# Reshaping an antibody against the major tail protein

The starting design is an antibody Fv directed at the major tail protein. All structures and binding changes here are computed predictions, not experimental observations.

Target: MKDYTYTIEVKGKTKKKTVLTFFYKGEKFGTRTSTKPPEAFEAYAVVEEPGQAPGILAVGKIKTCEQNTREMNNFYSRTGRQEKAFTILLK

Starting design: VH: EVQLQQSGAELVKPGASVKLSCTSSGFTSNFYFMQWVKQRPEEGLEWIGRIFHNTGRTKYDPKFQGKATITVDTSSNTAYLQLNSLTSEDTALYYCTREDFSSFIAFEYWGQGTLVTVSA VL: DIQMTQSPASLSASVGETVTITCRASGNINSFLSWFQQKQGKSPQLLVYSASKLVDGVPSRFSGSGSGTQYSLKINSLQPEDFGTYYCQHTYGSTITFGGGTKLEIK

Predicted structure:
């Protein structure tokens, strides 16, 4: 959470698109492009694995990200995996 | 009715590469790991690695780092296993197997297996 | 990485006998262990997960037990359809490891 940052940019002149870029400890680990406006994106969810860069699990509504996070953490727990998932609010 | 359909048998020469496929159908969720497992004759099962379907993130057993590359085409629900620099030790049956994150059971669904034969 | 040592490598038994197959882990795997049966020419099929939980439809003559580093699969009153190869497998930690397998032959 403390090491996670992001940017949101609107690009294009006539057909605008939203570009989200995600960073962990200053290193880019993911990007997402959408025709939805920036206000449509409330949160994102990440997965962390030992020895790997984080991954994007979901981007969008808080409820969806939290549901995916819970589902992944339940799966990791019941199978003995060391991976973790987190939901991070935008703004 | 759920099904994992794997591509057909491969006969290849040493030094070549091969790309195997595994297609999911009938599943209600696209939120899963696809795993790949090797079985040499009389040698048992070896985990190769897995891919997170939605994210494309991979994890490999260290023995297969550089030998295997796992990829996914999310639009067709198809995972791929590429094997590089083939030798006789790569002659084996290769299974895909699926872990749905909403399921309480790991490795529940298996493909039929793809035989790869490496022959000079 | 946690290694799995499965024993015996092969086993011959008669219909009606009770057999036990064991797996030892080189470190604690906290009961995140599964048992698979593989019949000749077929894909592996899951029998037991979480060390002791039977998959729906698996006959009750199969049972799994153990904790920590030591786990067992017991088959009471063997039937002709029980022959094949049995594998243990753990998912604990960063990687997945299968045991070496036990070939069960019915006399």

H: and L: mark the antibody's heavy and light chains, each numbered sequentially; target residues have no prefix.

H:F31, H:F33, H:F52 and H:F101 cover a hydrophobic patch formed by strand residue L57 and helix residues M72 and F75. The light chain meets the helix end and following loop, R78 to Q82, while CDR-H2 reaches toward E49 and Q52.

## H: R to E at position 50 and F to D at position 104

H:R50 forms a salt bridge with E83, and H:F104 lies against R78. What happens if both become acidic?

Result: Computed binding drops sharply. H:E50 pairs with R81 but sits near E83, and H:D104 hardly reaches R78. Repulsion and lost packing may outweigh the new pairing.

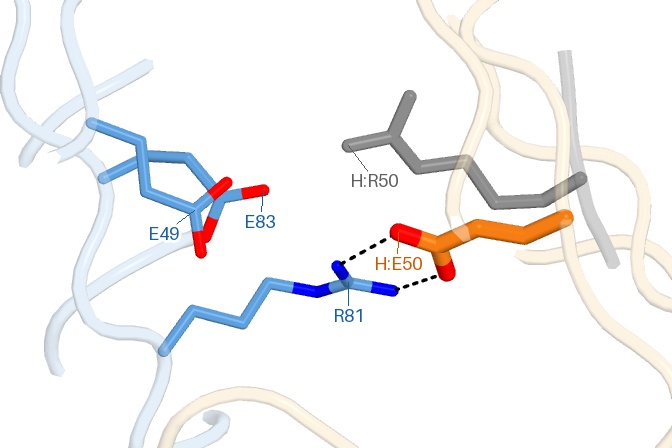
H: R to E at position 50, old side chain gray and new orange, with target E49, R81 and E83 in blue. Dashes in these pictures mark polar contacts in a single prediction; the discussion ignores those that don't recur across predictions.

## H: S to P at position 103

The backbone of H:S103 hydrogen-bonds to R78. How does proline fare here?

Result: The candidate is predicted to bind worse. Both this bond and the one from H:F101 to R78 disappear, perhaps because proline lacks an amide hydrogen and constrains CDR-H3.

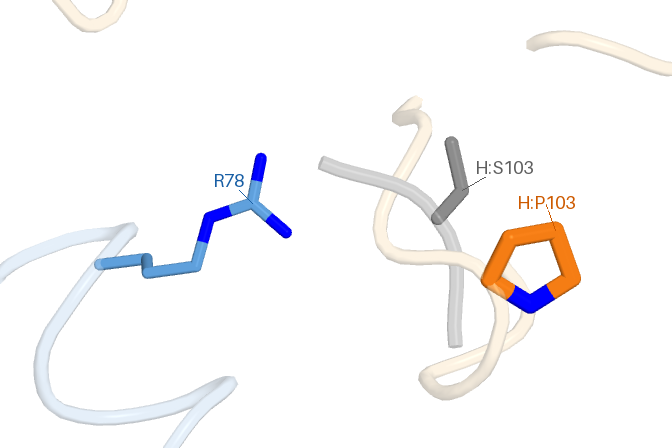
H: S to P at position 103, with R78.

## H: F to L at position 104

H:F104 rests its ring on R78. What does a smaller hydrophobic side chain do?

Result: The substitution is predicted to be harmless, but is not kept. Leucine only grazes R78, suggesting that this packing contributes little.

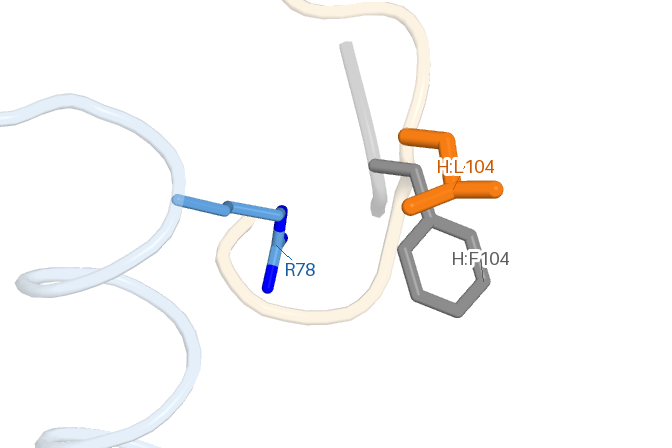
H: F to L at position 104, with R78.

## L: F to W at position 32

In CDR-L1, L:F32 covers R78, T79 and G80. What comes of enlarging the ring?

Result: Computed binding goes down. Tryptophan touches the same residues, while H:F31 loses M72; the extra bulk may shift the fit.

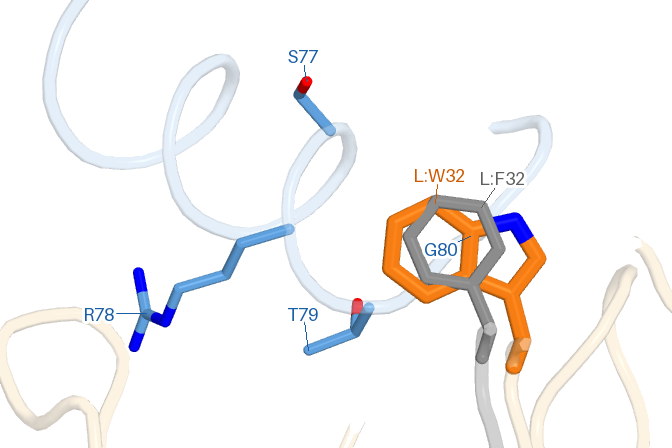
L: F to W at position 32, with S77 through G80.

## H: F to I at position 104; L: T to I at position 91

H:F104 contacts R78, while L:T91 touches R81 and hydrogen-bonds to the T79 backbone. What if both become isoleucine?

Result: The pair is predicted to be harmful. Neither isoleucine makes much contact. Losing the threonine hydroxyl is a plausible cause, though it is not tested alone.

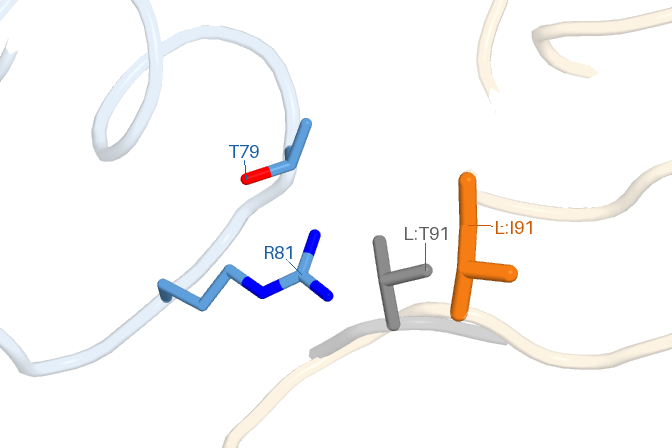
L: T to I at position 91, with T79 and R81.

## H: F to L at position 101; L: Y to S at position 92

H:F101 sits on M72 and F75, and L:Y92 on G80. What follows from removing both rings?

Result: This candidate is predicted to bind far more weakly. Leucine preserves its position's contacts, but serine scarcely meets G80, and H:F31 loses most of its packing. Either substitution could be responsible.

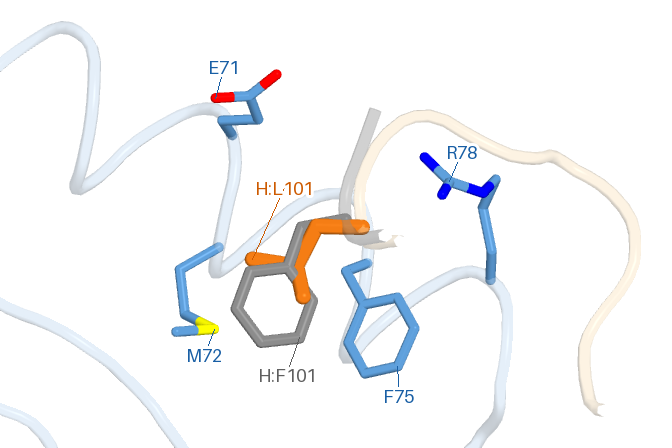
H: F to L at position 101, with E71, M72, F75 and R78.

## H: T to R at position 58

H:T58 hydrogen-bonds through its backbone to Q52. Does switching to arginine matter?

Result: It is predicted to destabilize the complex. The bond is lost, possibly because the long side chain repositions this stretch of CDR-H2.

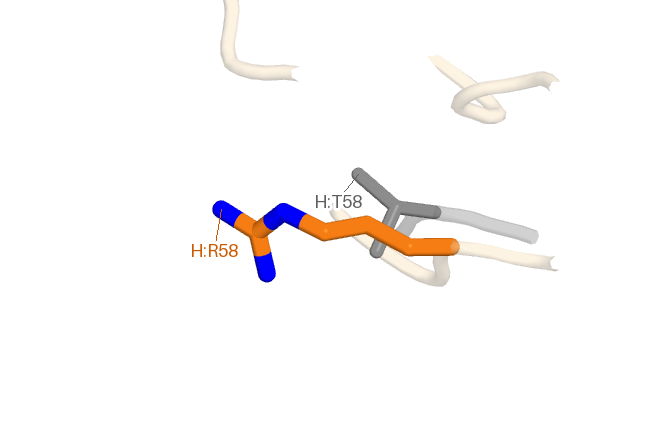
H: T to R at position 58.

## L: G to Y at position 93

L:G93 and G80 share a hydrogen bond between their backbones. What does adding a tyrosine ring do?

Result: Computed binding falls. The bond disappears, and tyrosine merely brushes G80 through Q82, suggesting that its rigid ring fits poorly.

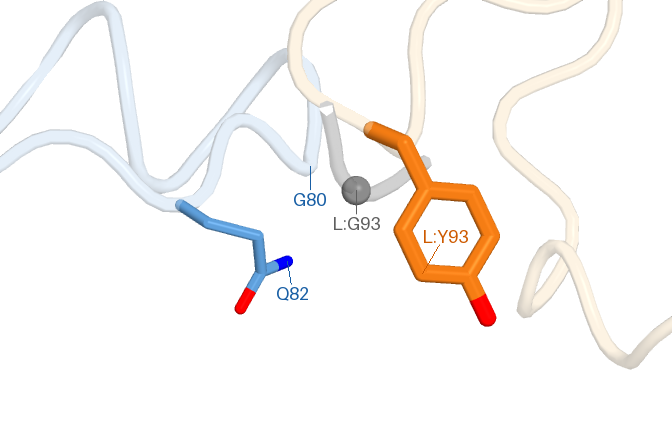
L: G to Y at position 93, with G80 and Q82.

## H: D to N at position 100

H:D100 only skims F75 and R78. What if its charge is removed?

Result: The candidate is predicted to bind more weakly. Asparagine also makes little contact, so the interface offers no clear explanation.

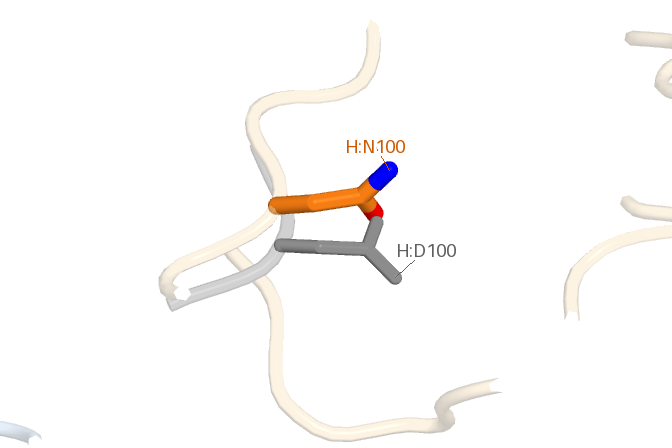
H: D to N at position 100.

## H: F to M at position 101

H:F101 presses against M72 and F75. How does flexible methionine compare?

Result: It is predicted to be harmful. Local contacts persist, but H:F31 loses M72 and L:T91 loses R81, hinting at a wider shift.

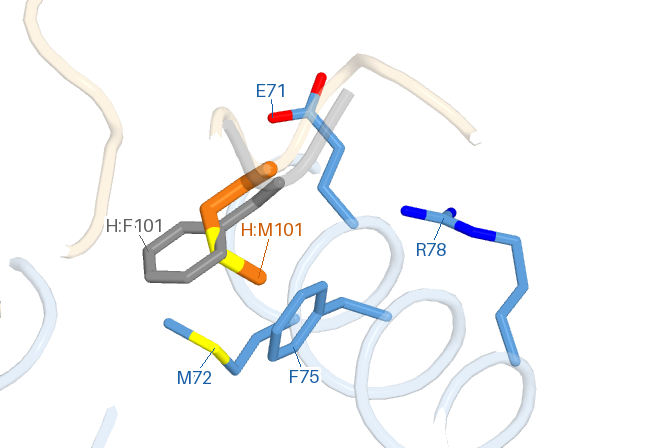
H: F to M at position 101, with E71, M72, F75 and R78.

## H: N to V at position 54 and F to V at position 101

H:N54 has no consistent partner, whereas H:F101 contacts M72, F75 and R78. What do two valines bring?

Result: The candidate is predicted to bind better and becomes the working design. H:V54 reaches L57, while H:V101 retains the old contacts and adds E71. Fuller coverage of the hydrophobic patch probably helps, but the credit cannot be divided.

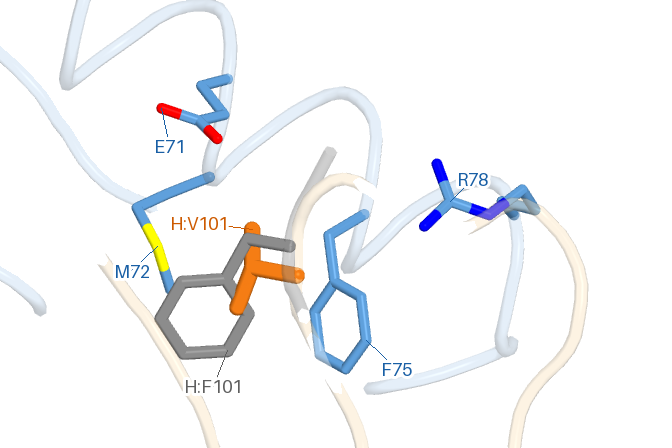
H: F to V at position 101, with E71, M72, F75 and R78.

## L: G to R at position 93

L:G93 still bonds to the G80 backbone. What happens with arginine here?

Result: Computed binding is about level, so glycine stays. Arginine keeps the bond and leans on Q82; its flexibility may allow a fit that tyrosine cannot find.

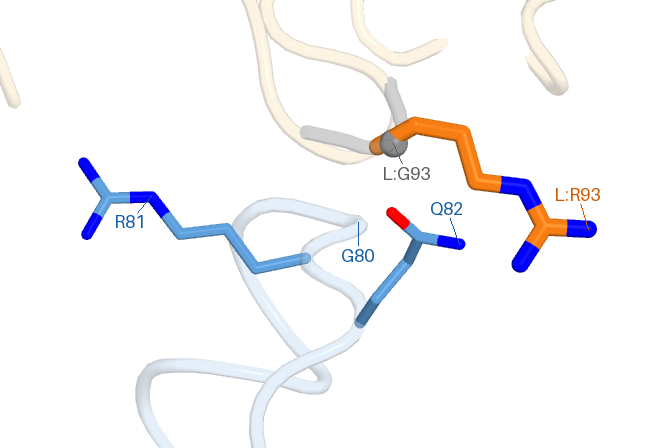
L: G to R at position 93, with G80, R81 and Q82.

## H: R to Y at position 50 and D to R at position 100

H:R50 pairs with E83 beside the like-charged R81, and H:D100 lightly touches the helix. What does rearranging these charges do?

Result: It is predicted to destabilize the complex greatly. Tyrosine hardly contacts E83, and H:R100 finds no lasting partner. Losing the salt bridge and losing the aspartate may both contribute.

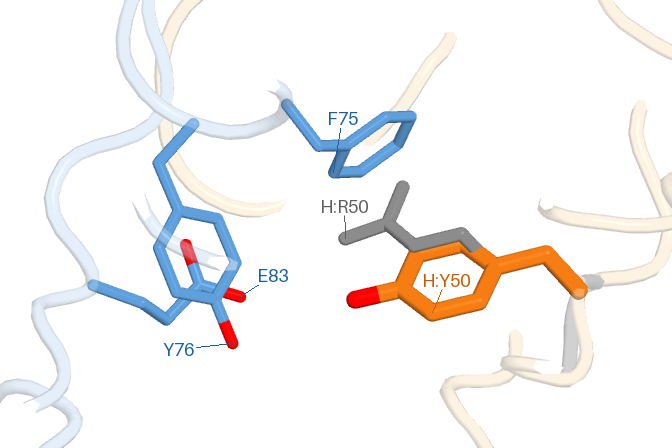
H: R to Y at position 50, with F75, Y76 and E83, the old binder overlaid on the new pose.

## H: R to Q at position 57

In the working design, H:R57 only grazes E49, A53 and P54. How does a shorter, neutral side chain fare?

Result: Computed binding goes up, and the substitution is carried forward. Glutamine hydrogen-bonds to the V47 and A53 backbones and nestles against V47 and G55; its amide seems well matched to exposed backbone. H:T55 also gains V47, and H:R50 pairs with E49.

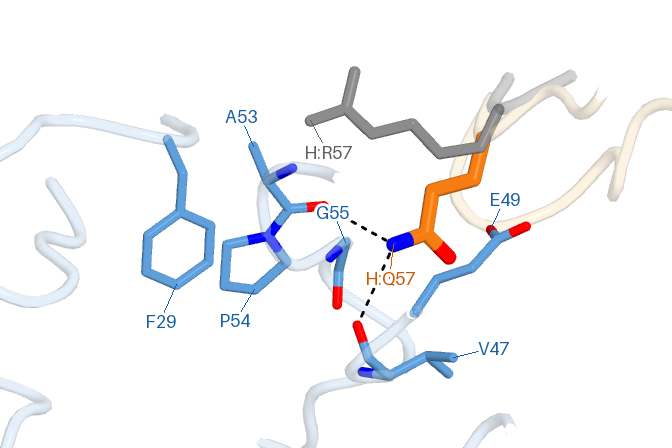
H: R to Q at position 57, with V47, E49, A53 and G55.

## H: F to H at position 31; L: Y to Q at position 92

H:F31 spans L57, N68, E71 and M72, and L:Y92 covers G80. What if both become more polar?

Result: The candidate is predicted to bind worse. Both replacements make only glancing contact, so lost packing is the likely cost.

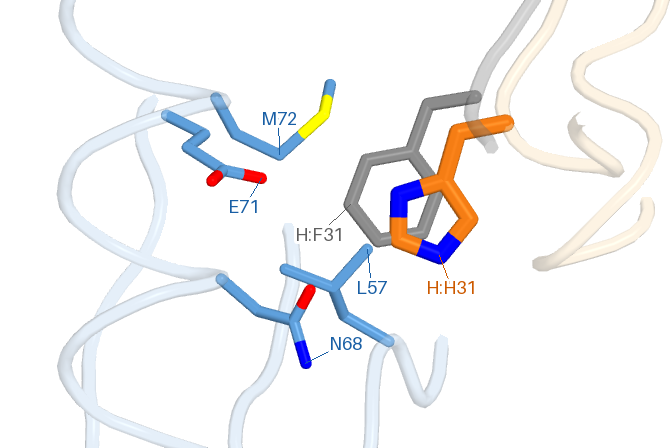
H: F to H at position 31, with L57, N68, E71 and M72.

## H: F to Y at position 33

In CDR-H1, H:F33 now touches M72, F75 and R81. What does a hydroxyl change?

Result: Predicted binding hardly moves, and phenylalanine stays. Tyrosine hydrogen-bonds to Y76 and R81 but loses M72, perhaps an even trade.

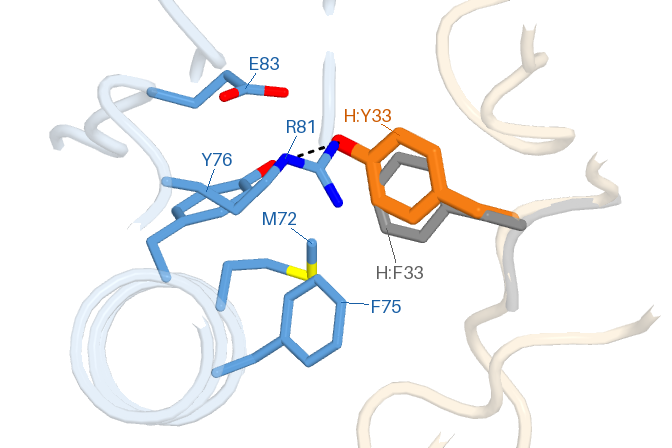
H: F to Y at position 33, with M72, F75, Y76 and R81.

## H: S to K at position 102; L: S to G at position 94

H:S102 now only skims E71 and R78, as L:S94 does Q82. What follows from lengthening one and trimming the other?

Result: The pair is predicted to be harmless and is not adopted. Lysine lies along E71 without a salt bridge, and glycine makes little contact. Both positions may be peripheral.

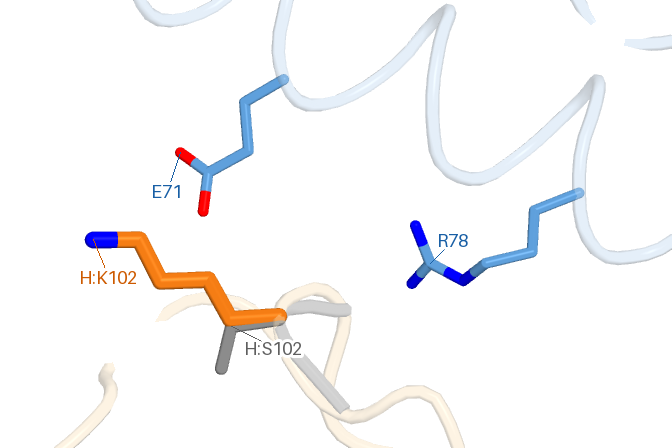
H: S to K at position 102, with E71 and R78.

## H: V to N at position 54 and Q to R at position 57

H:V54 contacts L57, and H:Q57 bonds to V47 and A53. What happens when the original residues return?

Result: Computed binding falls steeply. Asparagine loses L57, while arginine engages E49, Q52 and A53 but gives up V47. These polar contacts apparently cannot replace a close fit against the strands.

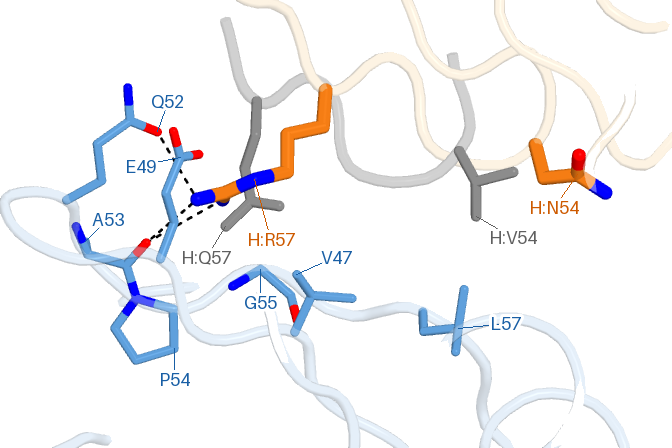
H: V to N at position 54 and Q to R at position 57, with V47, E49, Q52, A53 and L57.

## What the target wants

The best design carries three heavy-chain substitutions: N to V at position 54, R to Q at position 57 and F to V at position 101. It is predicted to bind far more tightly than the start, with a confidently modelled interface.

Final design: VH: EVQLQQSGAELVKPGASVKLSCTSSGFTSNFYFMQWVKQRPEEGLEWIGRIFHVTGQTKYDPKFQGKATITVDTSSNTAYLQLNSLTSEDTALYYCTREDVSSFIAFEYWGQGTLVTVSA VL: DIQMTQSPASLSASVGETVTITCRASGNINSFLSWFQQKQGKSPQLLVYSASKLVDGVPSRFSGSGSGTQYSLKINSLQPEDFGTYYCQHTYGSTITFGGGTKLEIK

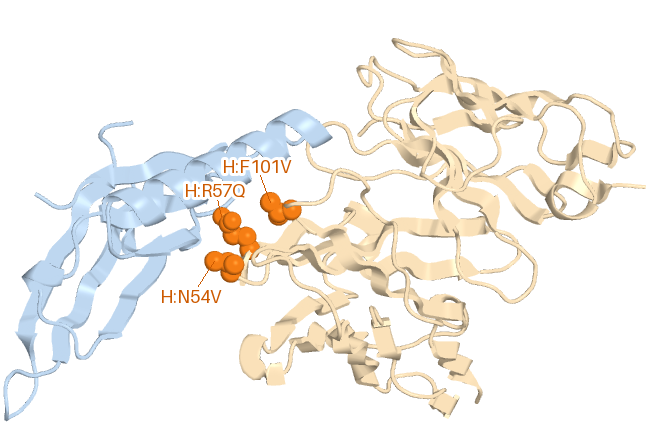
The final complex, target pale blue and binder pale orange, with substituted side chains as orange spheres.

The predictions favor hydrophobic cover over L57, M72 and F75, combining rings at H:F31, H:F33 and H:F52 with compact H:V54 and H:V101. They favor a neutral amide at H:Q57 for the target's backbone, and a positive H:R50 for E49 and E83. H:E99, never varied, pairs with R81.

Around R78 to G80, they favor keeping the rings of L:F32 and L:Y92 and the backbone bonds of H:V101, H:S103 and L:G93. They disfavor substitutions that break backbone bonds there or at H:T58, as well as enlarging L:F32 or neutralizing H:D100.